# Mutating a minibinder against a Mycolicibacter DUF3846 protein

The starting design is a 68-residue minibinder with helical and strand segments, and the model cannot place it reliably on its target, a DUF3846 domain-containing protein from Mycolicibacter. All structures here are predictions, and every binding outcome is computed from them rather than measured.

Target sequence: MTDTCISALVLYADSAAIPYPSQLNPDVERYHAIVGGYIESVRLTMPDGTQAAMYVNEEGKLDGLPVNPVATLLVRTLNLHIGKQDIVGTVVIVGVDGCEDADVPGAVVSVVQQLHVELRIAGYVRTLRERGER

Starting design: RLRAVIVRSDAPDGRAVGREALRAYLREHPDAPDNALVAFTLKTPGATYEVIAARSGDQLWLRIERLN

A model of the two together, with the target as the first chain:
């Protein structure tokens, strides 16, 4: 067991569980295993300048992976103007310290958790309204 | 042992209403599964609220909407 673990946030496309950070070795083989393929990096910049990285499957759209709603909304919420394409598949979010992966910032974790819960509540309310009209 | 985490609230005294919602959740929904959404009504002397709650680990995430 190595001493080089960092706190990372893994987001699954279809999980109802509120995501919590977990410890993992910040290496490409671990990211590959989680993401299910070779990785591509999406840079995340918080309004206060805090940096994070999101690793995604570089061939995810070609492989038909499902849209990751929380990851997609996170990218759009941080007002990244690079494309309006969906994020698909399982992703890994980590912090950035210079050229190194670092612990995922607490502010990023908080935003992700809030977006996750808001998305679930919106879906729940929609389901209730559909049942009430039927 | 659960901590209330308020996602959204229109209650003027959000922390106090959050604590009451947590107590009501534990009393009325002790068997709710982790991550399950639960909706219930919380009556206080000042107002009635609709609460939507989800437990995750040691947190209870709450959306609190005033009904009257």
């Amino acid at each position: 067991m190595t001493d080089t673990c960092i706190s990372a946030l893994v987001l699954y496309a279809d999980s109802a569980a509120i995501p919590y950070p977990s410890q993992l070795n910040p290496d490409v083989e671990r990211y590959h295993a989680i993401v299910g393929g070779y990785i591509e990096s999406v840079r995340l910049t918080m309004p206060d300048g805090t940096q994070a990285a999101m690793y995604v499957n570089e061939e995810g759209k070609l492989d038909g992976l499902p849209v990751n709603p929380v990851a997609t909304l996170l990218v759009r919420t941080l007002n990244l103007h690079i494309g309006k394409q969906d994020i698909v598949g399982t992703v890994v979010i980590v912090g950035v310290d210079g050229c190194e992966d670092a612990d995922v910032p607490g502010a990023v974790v908080s935003v992700v958790q809030q977006l996750h819960v808001e998305l679930r509540i919106a879906g729940y309310v929609r389901t209730l309204r559909e049942r009430g009209e039927r | 042992r659960l901590r209330a985490v308020i996602v959204r609230s229109d209650a003027p005294d959000g922390r106090a209403v959050g604590r009451e919602a947590l107590r009501a959740y534990l009393r009325e929904h002790p068997d709710a599964p982790d991550n399950a959404l639960v909706a219930f009504t919380l009556k206080t002397p000042g107002a009635t609220y609709e609460v939507i709650a989800a437990r995750s680990g040691d947190q209870l995430w709450l959306r609190i909407e005033r009904l009257n």

Each mutant is made from, and compared with, the running best, which is initially the starting design. Mutated residues always belong to the binder.

## 1. Ile52 to Leu

Changing Ile52 to Leu weakens predicted binding. The mutation keeps a hydrophobic side chain on the third strand but moves its branch away from the backbone. Neither design has a dependable placement, so contacts cannot explain the result.

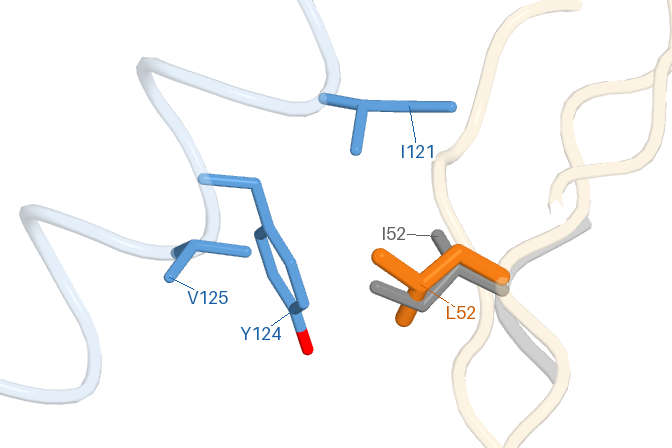
Ile52 to Leu, with the old side chain in gray, the new one in orange, and target Ile121, Tyr124 and Val125 in blue. The close-ups each come from a single predicted structure, whose polar contacts are dashed; only those that persist from model to model count as bonds in the text.

## 2. Positions 8, 39, 52 and 59

Together, Arg8 to Lys, Ala39 to Leu, Ile52 to Glu and Gln59 to Asn have a negative predicted effect. All lie on strands, and they include added bulk at 39 and a new charge at 52. With the placement still uncertain, the cause is unresolved.

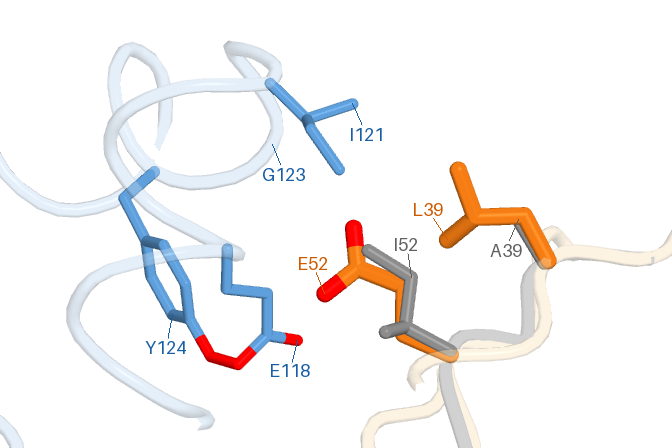
Ile52 to Glu and Ala39 to Leu near target Glu118, Ile121 and Tyr124, with the old binder overlaid on the new pose.

## 3. Positions 37, 52, 56 and 61

With Leu37 to Ile, Ile52 to Val, Ser56 to Asp and Trp61 to Tyr, the design is less likely to bind, by the model. Strand residues 52 and 61 shrink, 56 becomes acidic, and loop residue 37 changes shape. No reliable interface emerges to account for the loss.

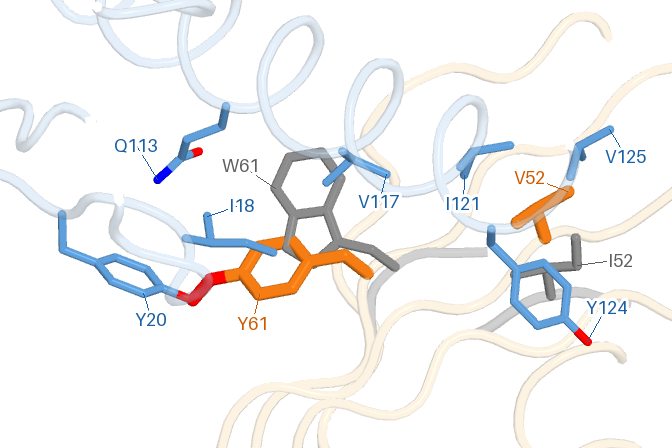
Trp61 to Tyr and Ile52 to Val, with target Ile18, Val117, Ile121 and Tyr124.

## 4. Glu50 to Gln

Mutating Glu50 to Gln leaves predicted binding about the same. The amide removes a negative charge from the third strand and makes no lasting contact with the target. The mutation is not kept.

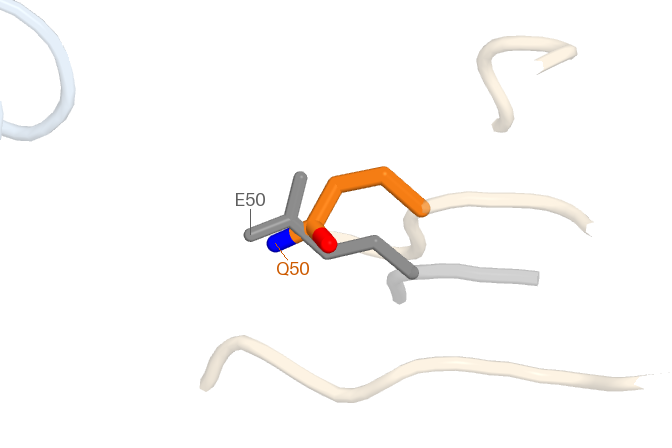
Glu50 to Gln, with no target residue near enough to draw.

## 5. Positions 8, 35, 39 and 59

For Arg8 to Lys, Asn35 to Asp, Ala39 to Gln and Gln59 to Asn, the predicted effect is roughly neutral. These polar substitutions in the strands and a loop leave the placement unsettled, and the starting design remains the running best.

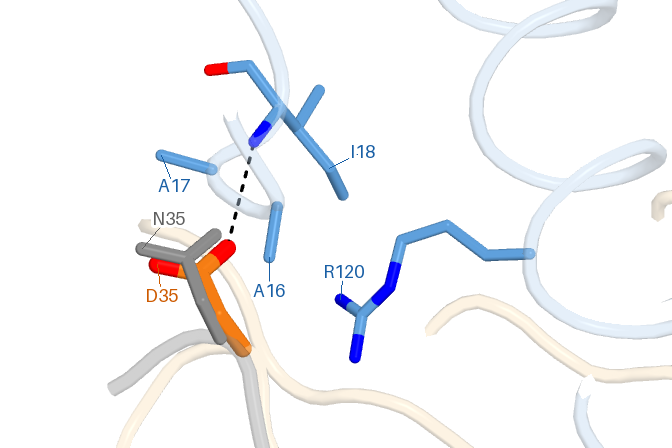
Asn35 to Asp, with target Ala16, Ala17, Ile18 and Arg120.

## 6. Ala54 to Met

Changing Ala54 to Met makes predicted binding far stronger. The binder now has a well-defined placement, in which Met54, on the third strand, rests against target Ile18. A long, flexible, nonpolar side chain can plausibly reach hydrophobic surface that alanine's methyl group cannot.

In this arrangement, binder Ile52 meets Ile121 and Tyr124 on a target helix, while binder Trp61 lies against target Ile18, Gln113 and Val117. This mutant becomes the running best.

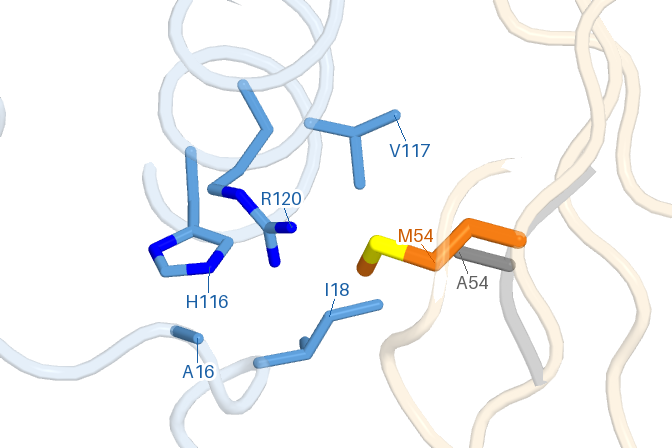
Ala54 to Met, with target Ile18, His116, Val117 and Arg120.

## 7. Positions 4, 35, 52 and 61

Combining Ala4 to Lys, Asn35 to Gly, Ile52 to Val and Trp61 to Thr has a positive predicted effect. Thr61, on the fourth strand, gives up tryptophan's contacts with target Ile18 and Gln113, but hydrogen bonds to target Gln114 and packs against Val117 and Ile121. Its hydroxyl and methyl groups suit this border between polar and nonpolar surface.

Val52 retains the contacts with target Ile121 and Tyr124, and position 4 stays out of the interface. Loop residue 35 loses its packing against target Ala16 and Ala17 and its backbone hydrogen bond to Arg120, now only grazing target Ile18 and Arg120.

The binder also shifts. Its Asp34 gains a hydrogen bond to target Tyr20, its Glu50 reaches target Leu128, and its Met54 meets target Val117. Meanwhile, binder Val7 leaves target Val117 and Glu118, and binder Leu37 leaves target Arg120. No single mutation can be credited, and all are carried forward.

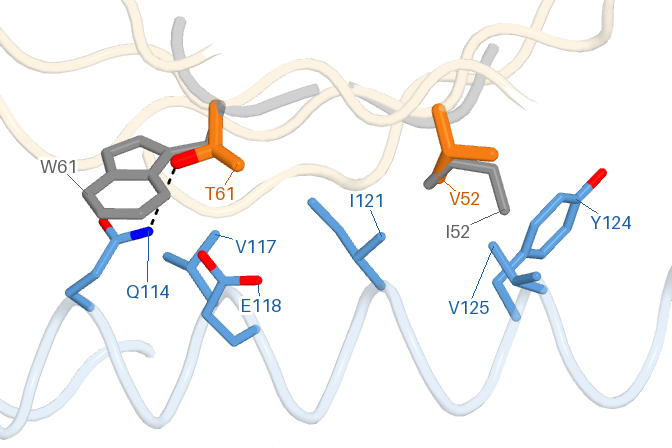
Trp61 to Thr and Ile52 to Val near target Gln114, Val117, Ile121 and Tyr124, with the old binder overlaid on the new pose.

## 8. Positions 13, 56 and 59

With Asp13 to Asn, Ser56 to Val and Gln59 to Thr, the design is more likely to bind, by the model. Ser56 only brushes target Ile18, Gln113 and Val117, whereas Val56 packs against Ile18 and Gln113. Valine favors strands and offers nonpolar surface to the target isoleucine.

Thr59 trades glutamine's hydrogen bond to target Gln114 for a glancing contact, and loop position 13 engages the target in neither form. Better packing at 56 may outweigh the lost bond, although it is not tested alone. This mutant becomes the running best.

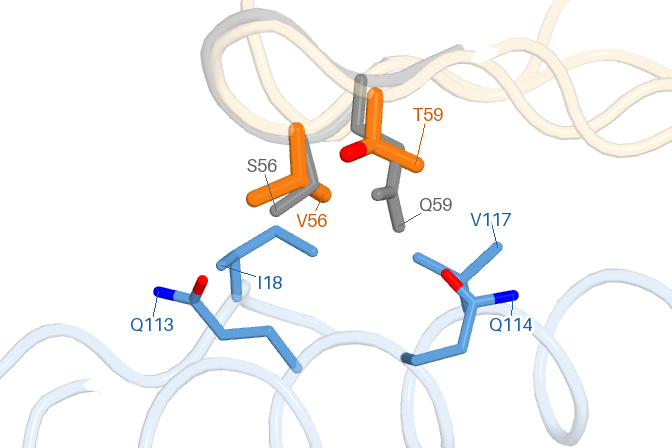
Ser56 to Val and Gln59 to Thr, with target Ile18, Gln113, Gln114 and Val117.

## 9. Positions 3, 24, 30 and 50

Arg3 to Asp, Ala24 to Gln, Pro30 to Gly and Glu50 to Arg together weaken predicted binding. Only position 50 contacts the target: arginine stays against target Leu128 but loses glutamate's hydrogen bond to Tyr124. Binder Ile6 and Val52 gain contacts with target Gln114 and Val125, respectively, while binder Glu65 leaves Val125. The lost hydrogen bond may matter, but so might the remote changes, such as a more flexible loop at 30.

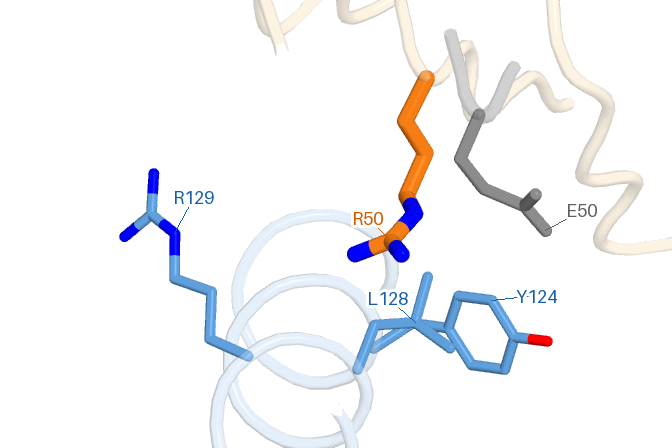
Glu50 to Arg, with target Tyr124, Leu128 and Arg129.

## 10. Glu65 to Ser

The predicted effect of Glu65 to Ser is negative. Glu65, on the fourth strand, lies against target Val125 and forms a salt bridge with target Arg129. Short, neutral serine does neither, and a new contact between binder Ile6 and target Gln114 evidently does not compensate.

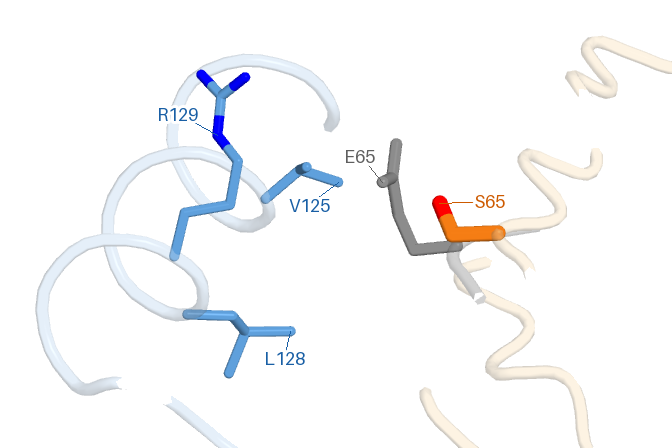
Glu65 to Ser, with target Val125, Leu128 and Arg129.

## 11. Glu65 to Asp

With Glu65 to Asp, the design is about as likely to bind, by the model. Aspartate keeps the salt bridge to target Arg129 but no longer reaches Val125, and binder Glu50 loses contact with target Leu128. Set beside serine, this suggests that charge matters more than packing at 65. The running best retains glutamate.

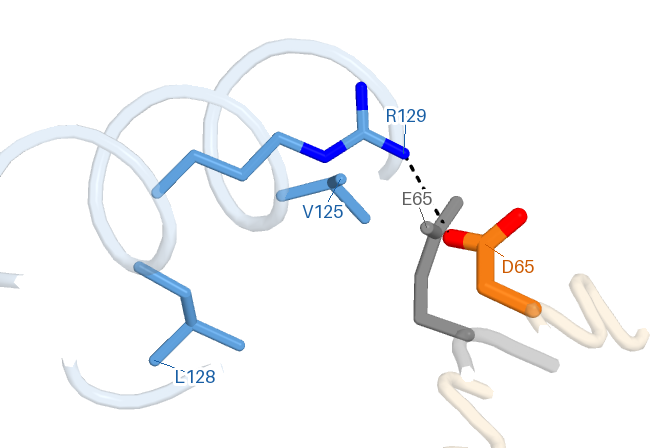
Glu65 to Asp, with target Val125, Leu128 and Arg129.

## 12. Positions 8, 54, 56 and 61

After Arg8 to Ile, Met54 to Phe, Val56 to Ile and Thr61 to Gln, predicted binding is far weaker. The model can no longer place the binder reliably. Isoleucine cannot reproduce Arg8's salt bridge to target Glu118, and larger side chains at 54, 56 and 61 may crowd the surface around target Ile18 and Val117. Their separate effects are unknown.

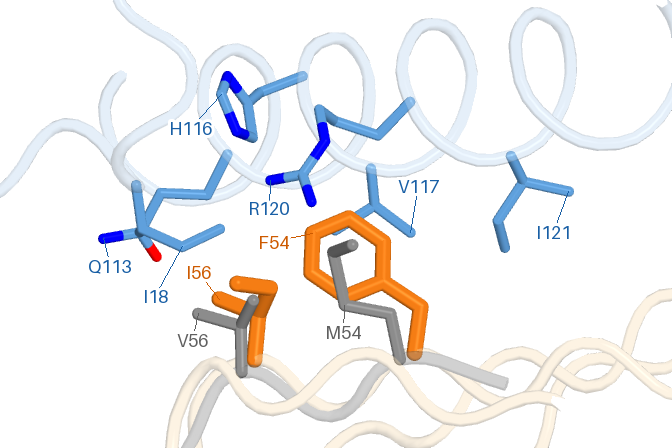
Met54 to Phe and Val56 to Ile near target Ile18, Gln113, Val117 and Arg120, with the mutant overlaid on the earlier pose.

## 13. Positions 8, 50, 53 and 65

Arg8 to Thr, Glu50 to Phe, Ala53 to Leu and Glu65 to Arg have a strongly negative predicted effect. The placement again becomes uncertain. The mutations remove the polar partners of target Glu118, Tyr124 and Arg129, and Arg65 could repel that target arginine. Ala53 has no steady target contact, so any effect there may be indirect.

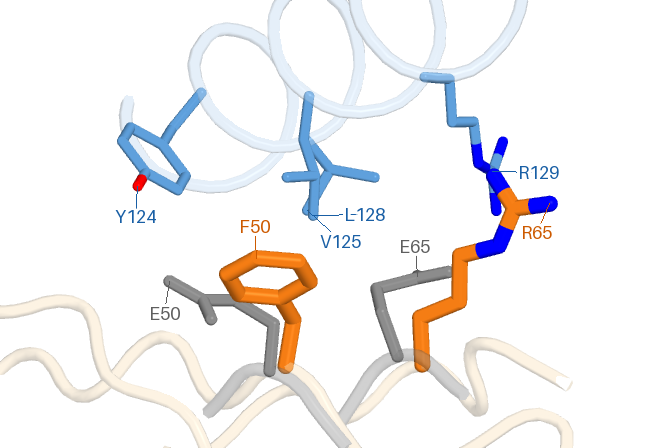
Glu65 to Arg and Glu50 to Phe near target Tyr124, Val125, Leu128 and Arg129, with the mutant overlaid on the earlier pose.

## 14. Positions 8, 52, 65 and 67

The mutant carrying Arg8 to Lys, Val52 to Ile, Glu65 to Gln and Leu67 to Ile is less likely to bind, by the model. Lys8 preserves the salt bridge to target Glu118, and Ile52 still meets target Ile121 and Tyr124. Gln65, however, loses target Val125 and Arg129, and Ile67 loses a faint contact with target Leu128. The missing charge at 65 is the likeliest cause, consistent with the serine mutant.

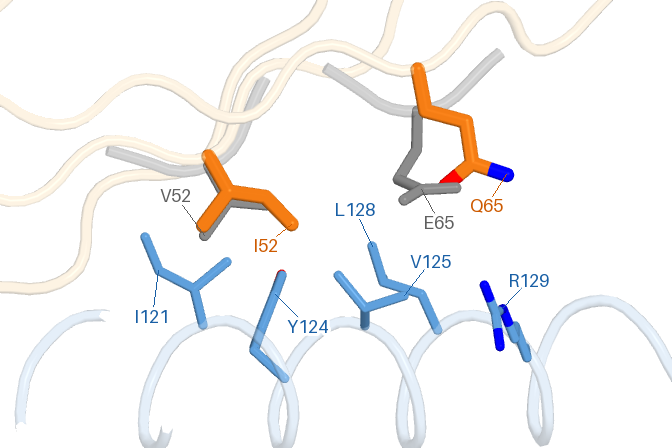
Val52 to Ile and Glu65 to Gln, with target Ile121, Tyr124, Val125 and Arg129.

## 15. Positions 9, 26, 35 and 65

Ser9 to Ala, Leu26 to Arg, Gly35 to Asn and Glu65 to Met make predicted binding much weaker. Met65 packs against target Val125 but cannot form the salt bridge, and binder Glu50 leaves target Leu128. Asn35 regains its backbone hydrogen bond to target Arg120, and both it and binder Met54 meet target Ile18, without rescuing the design. Positions 9 and 26 lie outside the interface, although arginine at 26 might disturb the binder's helix packing. Contacts alone do not explain the size of the drop.

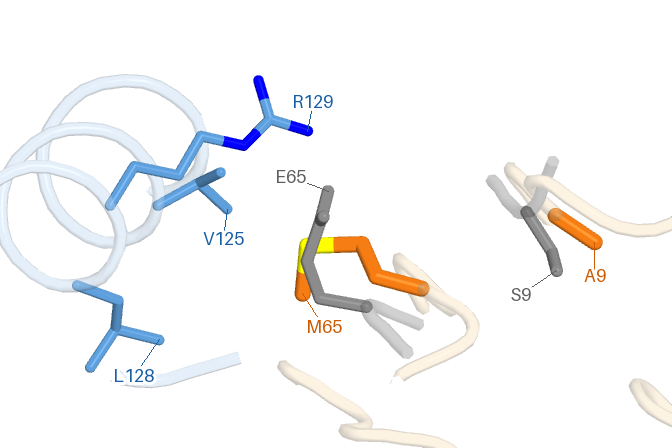
Glu65 to Met and Ser9 to Ala, with target Val125, Leu128 and Arg129.

## 16. Positions 8, 37, 50 and 65

With Arg8 to Thr, Leu37 to Ile, Glu50 to Phe and Glu65 to Val, the design is far less likely to bind, by the model. It sits differently, with Thr8 against target Leu80, Phe50 against target Leu115 and Glu118, and Val65 against target Arg76. Residue 37 moves from target Tyr124 to target Met46 and Val111, with a backbone hydrogen bond to Gln114. The lost charge pairs may have helped align the strands with the target helix.

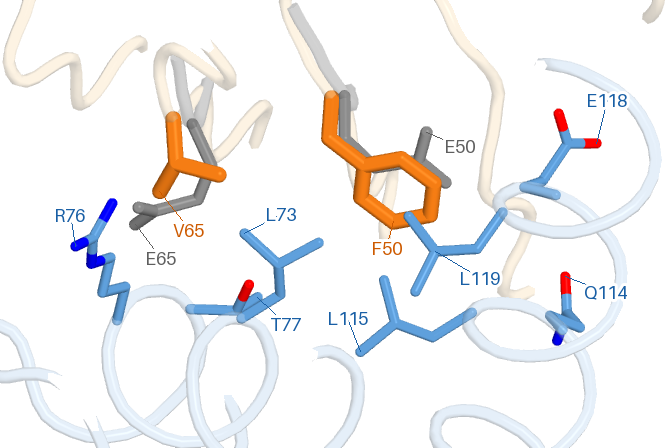
Glu50 to Phe and Glu65 to Val near target Arg76, Leu115 and Glu118, with the old binder overlaid on the new pose.

## The best design and what the target favors

Mutant 8 is the best overall, with a confidently modelled interface and far stronger predicted binding than the start. It accumulates the mutations of mutants 6, 7 and 8.

Final design: RLRKVIVRSDAPNGRAVGREALRAYLREHPDAPDGALVAFTLKTPGATYEVVAMRVGDTLTLRIERLN

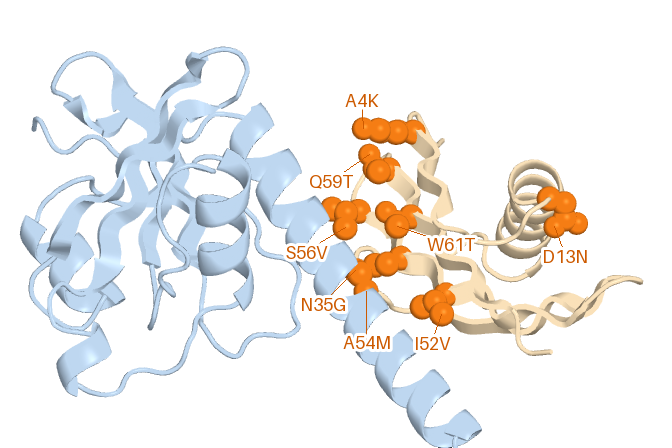
The final complex, with the target in pale blue, the binder in pale orange and side chains that differ from the start as orange spheres.

The predictions favor binder strands laid along the target's helical surface from Gln113 to Arg129, with a largely nonpolar center. The best-supported choice is flexible Met54, against target Val117 and Arg120. Compact side chains surround it, though they are supported only in combinations: Val52 at target Ile121 and Tyr124, Val56 at target Ile18 and Gln113, and Thr61 hydrogen bonding to target Gln114. Binder Leu37 and Ala39 also cover target Tyr124, and binder Arg63 lies against target Ile121 and Val125 despite the nearby like charge of Arg129.

Around this center, the predictions favor an acid at 65, either Glu or Asp, facing target Arg129. Less directly, they support a positive residue at 8 for target Glu118 and a hydrogen bond acceptor at 50 for target Tyr124. They disfavor neutralizing or reversing the charge at 65, replacing these polar partners together, and enlarging 54, 56 and 61 while removing the charge at 8.